# Mutational analysis of a nanobody against a Podarcis UPAR/Ly6 domain-containing protein

Target, possibly one domain of the Podarcis protein: MQTLLRSFLFFILLTKGNSLECETCADVGTNCMGRMKTCVEGQDTCIVVFLESIIDGKVLQTVVKGCAPSYKCSYPPKHMTIGKGKSIRTSLRCCTGKDCRLIVPPRLLSAQRINPKANGKQCPSCYSWSGTCNADMVNCTGPERFCFDVLSRSKADGEFRDIIMKGCTIKSTCAAMNKGMPPILEEKDTIVVNARCTPDPSRGYQSSGLYLPIFSGLLFLKIPW

Starting nanobody: EVQLVESGGGLVQPGGSLRLSCAASGRTLSDYNVAWFRQAPGQEREFVAGITRDEGYTLYADSVRGRFTNSRDNSKNTLYLQMNSLRAEDTAVYYCAAGHNDWLIRIPHAGTMQYWGQGTLVTVSS

The modelled site lay mostly on target strands. CDR1 met target D157 and E159, while CDR2 and nearby framework reached target T24 to D27, K37 and K188. CDR3 faced the hydrophobic target residues I88, Y127, W129 and I184.

All structures and binding effects were computed rather than measured. Each variant was built on and compared with the incumbent, the best design so far. Residues are numbered sequentially along each chain.

## H to F at position 100, D to G at position 102

The predicted effect of these CDR3 mutations was positive. H100 had rested on target W129, whereas F100 lay against target A156 and R161. G102 gave up a hydrogen bond to target Y127, and binder D31 and R53 gained hydrogen bonds to the target backbone. The phenyl ring may suit the aliphatic parts of its new neighbours, but neither mutation was isolated. Both were carried forward.

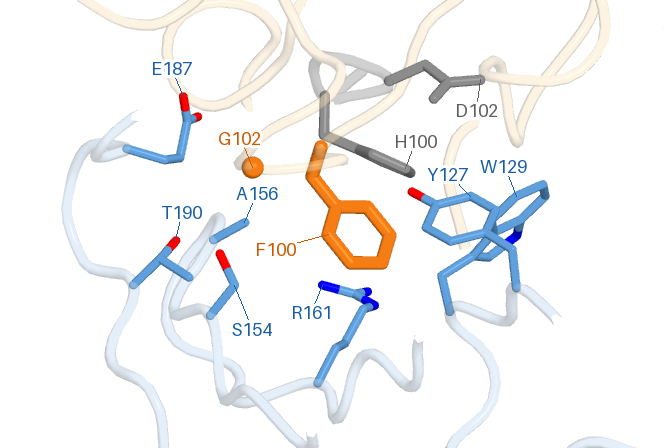
Positions 100 (H to F) and 102 (D to G), with old side chains gray, new ones orange and target residues, including Y127, W129 and R161, blue. The close-ups each come from a single predicted structure, whose polar contacts are dashed; the description keeps to bonds found in a majority of the models.

## E to S at position 55, L to P at position 59

This CDR2 pair caused a large predicted loss. E55 had formed a salt bridge with target K37, and L59 had covered target A26, D27 and V28. Serine removes the charge and proline may distort the strand, although the variant could not be placed reliably.

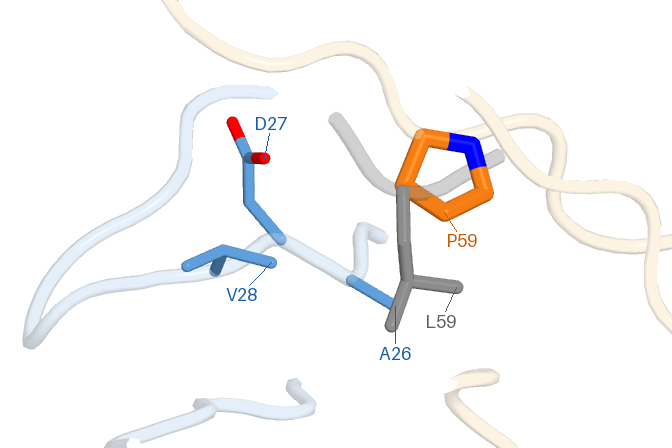
L to P at position 59, beside target A26, D27 and V28.

## R to K at position 53, I to L at position 105

The variant was predicted to bind more weakly. In CDR2, R53 had paired with target E187 and hydrogen-bonded to target S154, K155 and K188; K53 only grazed K188. In CDR3, L105 lost isoleucine's contact with target E187. Lysine keeps the charge but may not reproduce arginine's spread of hydrogen bonds.

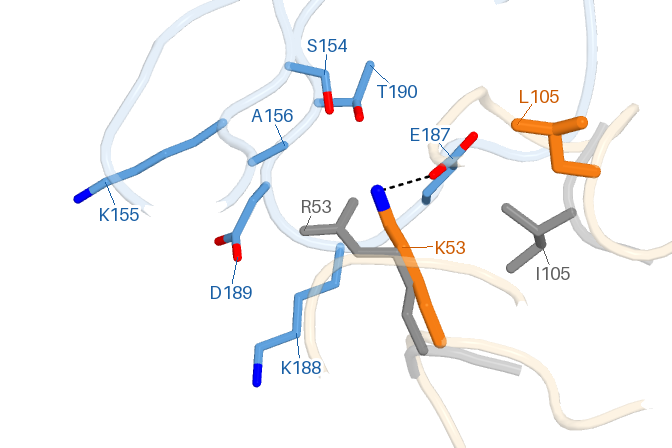
R to K at position 53 and I to L at position 105, near target S154, E187 and K188.

## D to E at position 54, N to Y at position 101

The predicted effect was negative. E54 added a hydrogen bond to the backbone of target K188, and Y101 packed against target S154 and I163. However, binder R53 lost its own bond to that backbone, and binder E55 its salt bridge. The larger side chains may have displaced useful neighbouring contacts.

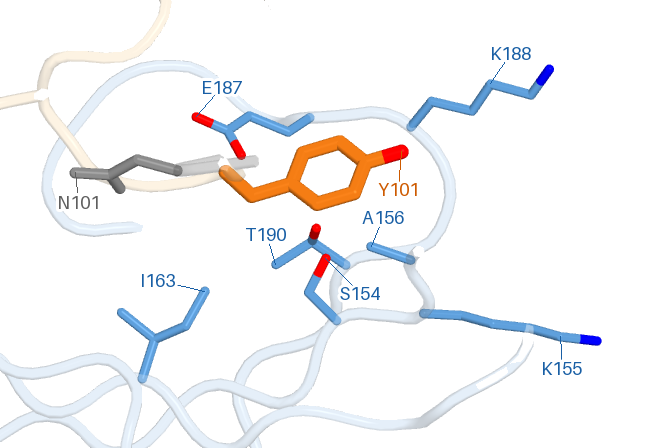
N to Y at position 101, near target S154 and I163.

## Y to N at position 32, R to K at position 53

Weaker binding was predicted. In CDR1, the smaller N32 kept little of tyrosine's packing against target D157. K53 again lacked arginine's polar network, and salt bridges to target E159 and K37 disappeared. Either mutation could have been responsible.

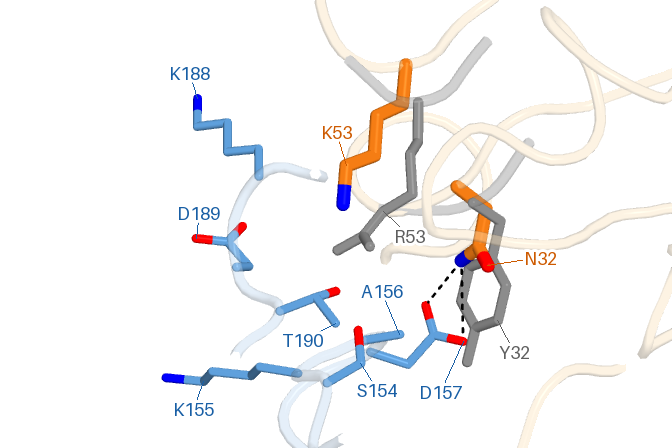
Y to N at position 32 and R to K at position 53, near target K155 and D157.

## N to P at position 101, W to Y at position 103

These CDR3 mutations gave a predicted gain. Where N101 had made only glancing contact, P101 packed against target E187 and hydrogen-bonded through its backbone to target S154. Y103 retained tryptophan's packing against target M165, P183 and I184 and added a hydrogen bond to target S152. Proline may have steadied the loop, which also gained a backbone bond from binder G102 to target E187. This variant became the incumbent.

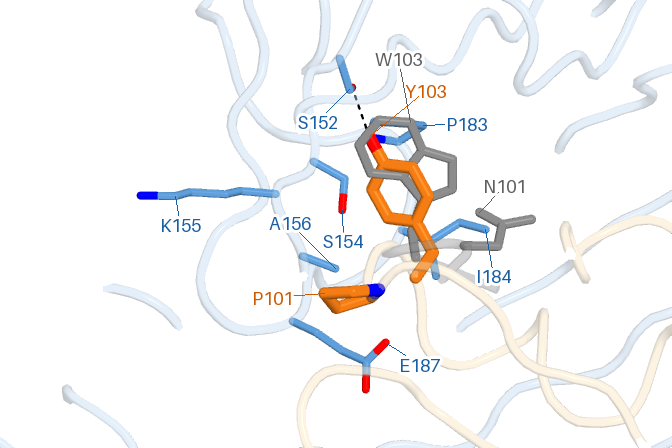
N to P at position 101 and W to Y at position 103, near target S152, S154 and E187.

## R to E at position 53, Q to L at position 114

The predicted effect was strongly negative. R53 had by now paired with target D189, so glutamate plausibly introduced repulsion from that acidic loop. Q114 in CDR3 had lain against target W129 and R161. No dependable pose emerged to show the new contacts.

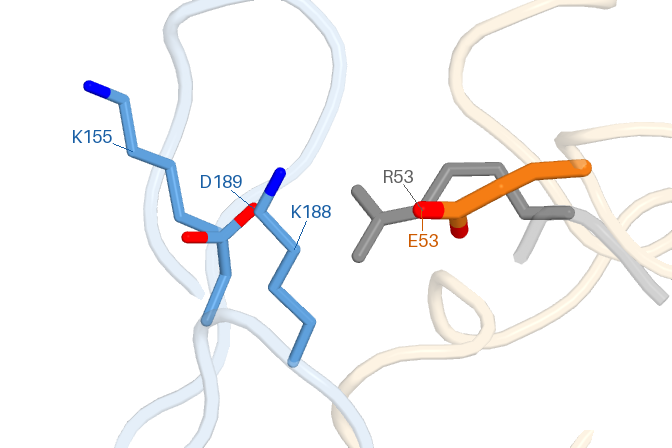
R to E at position 53, with the variant laid onto the earlier pose near target K155, K188 and D189.

## D to E at position 54, F to N at position 100

This variant was predicted to bind far more weakly. F100 had spanned target W129, S154 to A156, E159 and R161, of which N100 kept only W129. E54 lost aspartate's hydrogen bond to target K188. A small polar amide probably could not replace the ring's broad packing, though both mutations may have contributed.

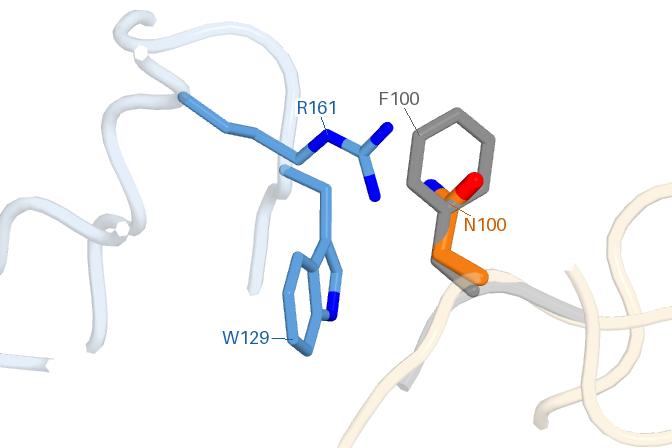
F to N at position 100, with the old binder laid onto the new pose near target W129 and R161.

## I to F at position 105, Q to D at position 114

Predicted binding was essentially unchanged. Unlike I105, F105 reached target L51, I88, Y127 and I184, and D114 formed a salt bridge with target R161. Binder positions 100 and 114 both lost contact with target W129, perhaps offsetting those additions. The incumbent was retained.

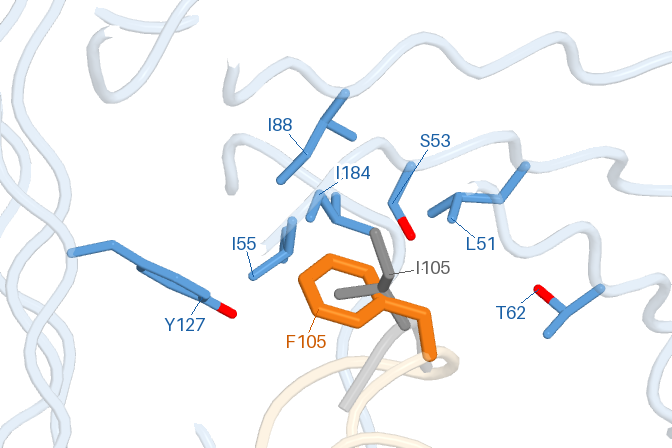
I to F at position 105, near target L51, I88, Y127 and I184.

## Y to T at position 32, L to A at position 59

A large predicted loss followed. Y32 had packed against target A156 and D157, and L59 against target A26 and D27. Shrinking both probably stripped packing from separate parts of the site, but the new pose was too uncertain to confirm this.

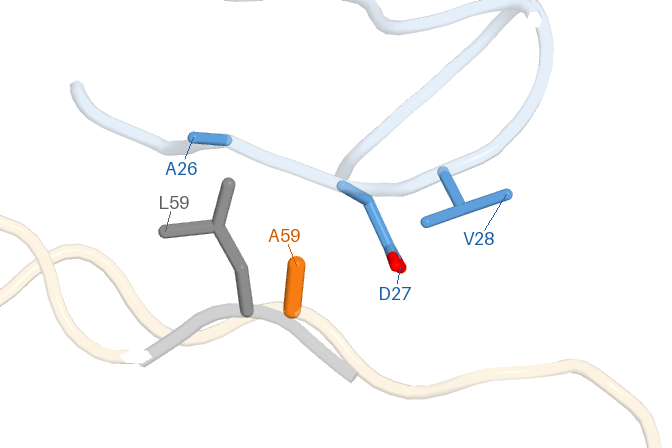
L to A at position 59, beside target A26, D27 and V28.

## I to L at position 107

The predicted effect of this CDR3 mutation was strongly negative. I107 had no stable target contact, and L107 merely brushed target L51, so local contacts did not explain the result. Elsewhere, CDR1 lost interactions with target A156, D157 and E187, suggesting a shifted pose.

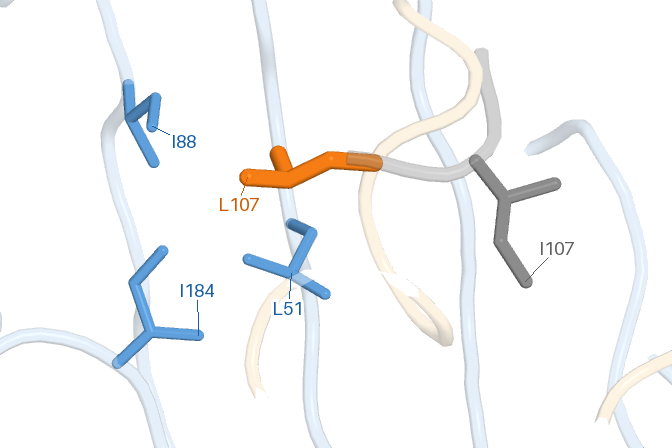
I to L at position 107, with the old binder laid onto the new pose near target L51, I88 and I184.

## R to M at position 106

This CDR3 variant was predicted to bind more tightly. R106 had touched target W129 and formed a salt bridge with target E187. M106 instead settled among target I55, I88, Y127 and I184, while binder I105 gained packing against target L51 and a backbone hydrogen bond to target T62. A flexible nonpolar chain in this hydrophobic patch apparently outweighed the lost charge pair. The mutation was carried forward.

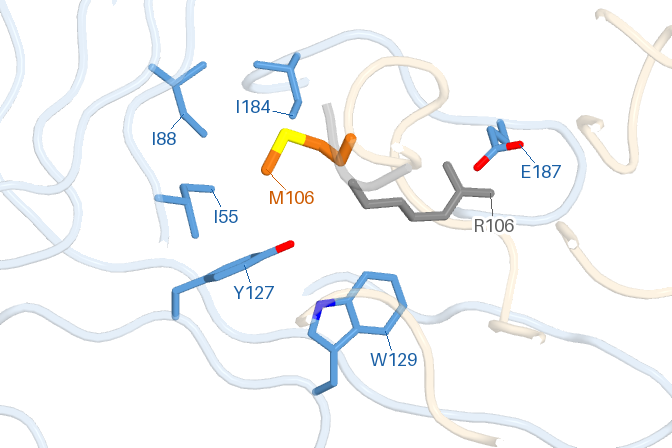
R to M at position 106, near target I55, I88, Y127, I184 and E187.

## I to L at position 107, G to S at position 111

The predicted effect was neutral. Neither residue at position 107 held a target contact, and S111, like glycine, only skimmed the surface around target W129. Neither mutation was kept.

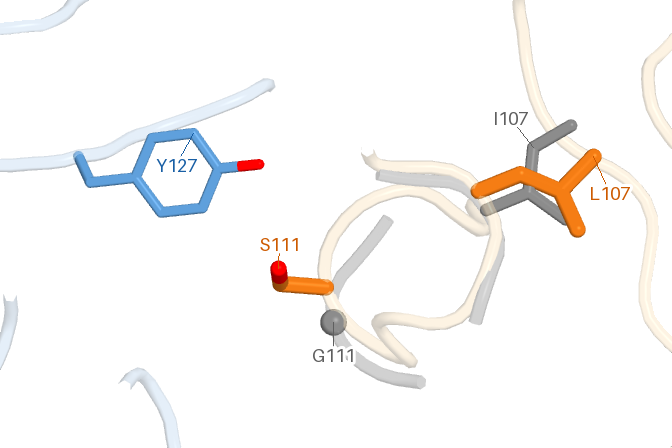
I to L at position 107 and G to S at position 111, with target Y127.

## L to I at position 29, D to S at position 31

This CDR1 pair left predicted binding about level and was not adopted. Position 29 stayed off the interface. S31 still packed against target D157, losing a hydrogen bond to its backbone but also removing a nearby like charge, effects that may have cancelled.

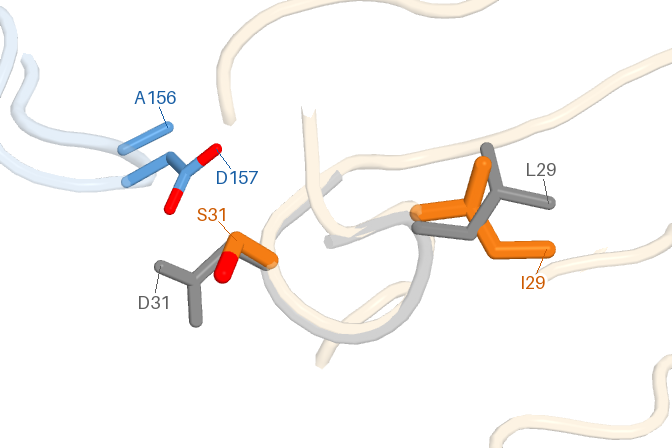
L to I at position 29 and D to S at position 31, with target A156 and D157.

## I to L at position 107, on the M106 background

No appreciable change was predicted, and the incumbent stood. Neither side chain engaged the target steadily. The earlier large predicted loss from this mutation may therefore have depended on the loop's arrangement with R106.

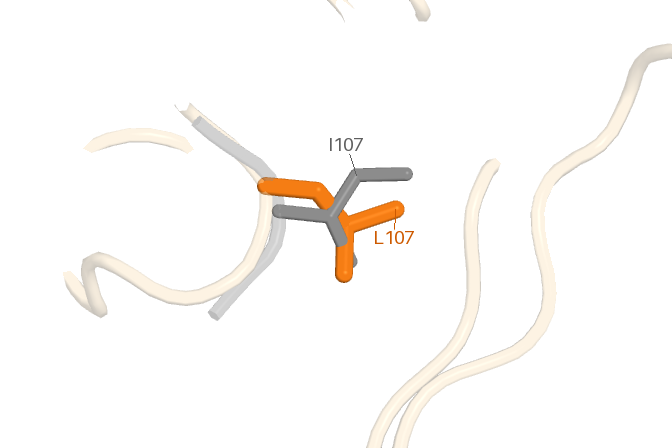
I to L at position 107, with no target residue close enough to draw.

## A to G at position 110

This CDR3 mutation was predicted to be neutral and was not retained. A110 had scarcely reached target D56 and G110 made no lasting contact, so the methyl group probably contributed little.

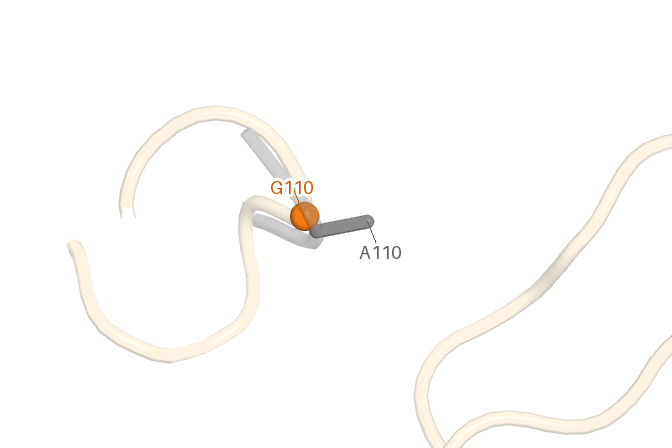
A to G at position 110, with no target residue close enough to draw.

## Final design and target preferences

The best design carried F100, P101, G102, Y103 and M106, and was predicted to bind far more tightly than the starting nanobody, with a confidently modelled interface.

Final sequence: EVQLVESGGGLVQPGGSLRLSCAASGRTLSDYNVAWFRQAPGQEREFVAGITRDEGYTLYADSVRGRFTNSRDNSKNTLYLQMNSLRAEDTAVYYCAAGFPGYLIMIPHAGTMQYWGQGTLVTVSS

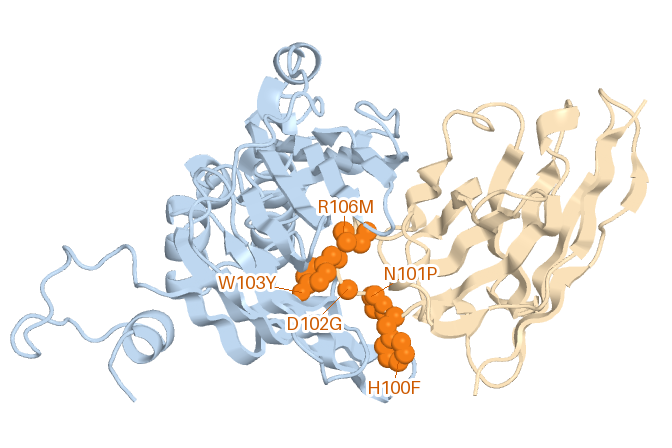
The final complex, with the target pale blue, the binder pale orange and side chains differing from the start as orange spheres.

The predictions favored a largely nonpolar CDR3 core: an aromatic ring at position 100 against target A156 and R161, tyrosine at 103 bonding to target S152, and methionine at 106 in the patch around target I88 and Y127. Proline and glycine at 101 and 102 supplied backbone hydrogen bonds to target S154 and E187. Of these mutations, only that at 106 was tested alone.

Around this core, the predictions favored keeping binder R53 beside target D189, acidic E55 opposite target K37, and the packing of binder Y32 and L59. They argued against shrinking those packing residues, replacing R53, lengthening D54 or placing a small polar residue at 100, although this evidence came from paired mutations. Changes at binder positions 29, 31, 107, 110 and 111 offered no predicted gain.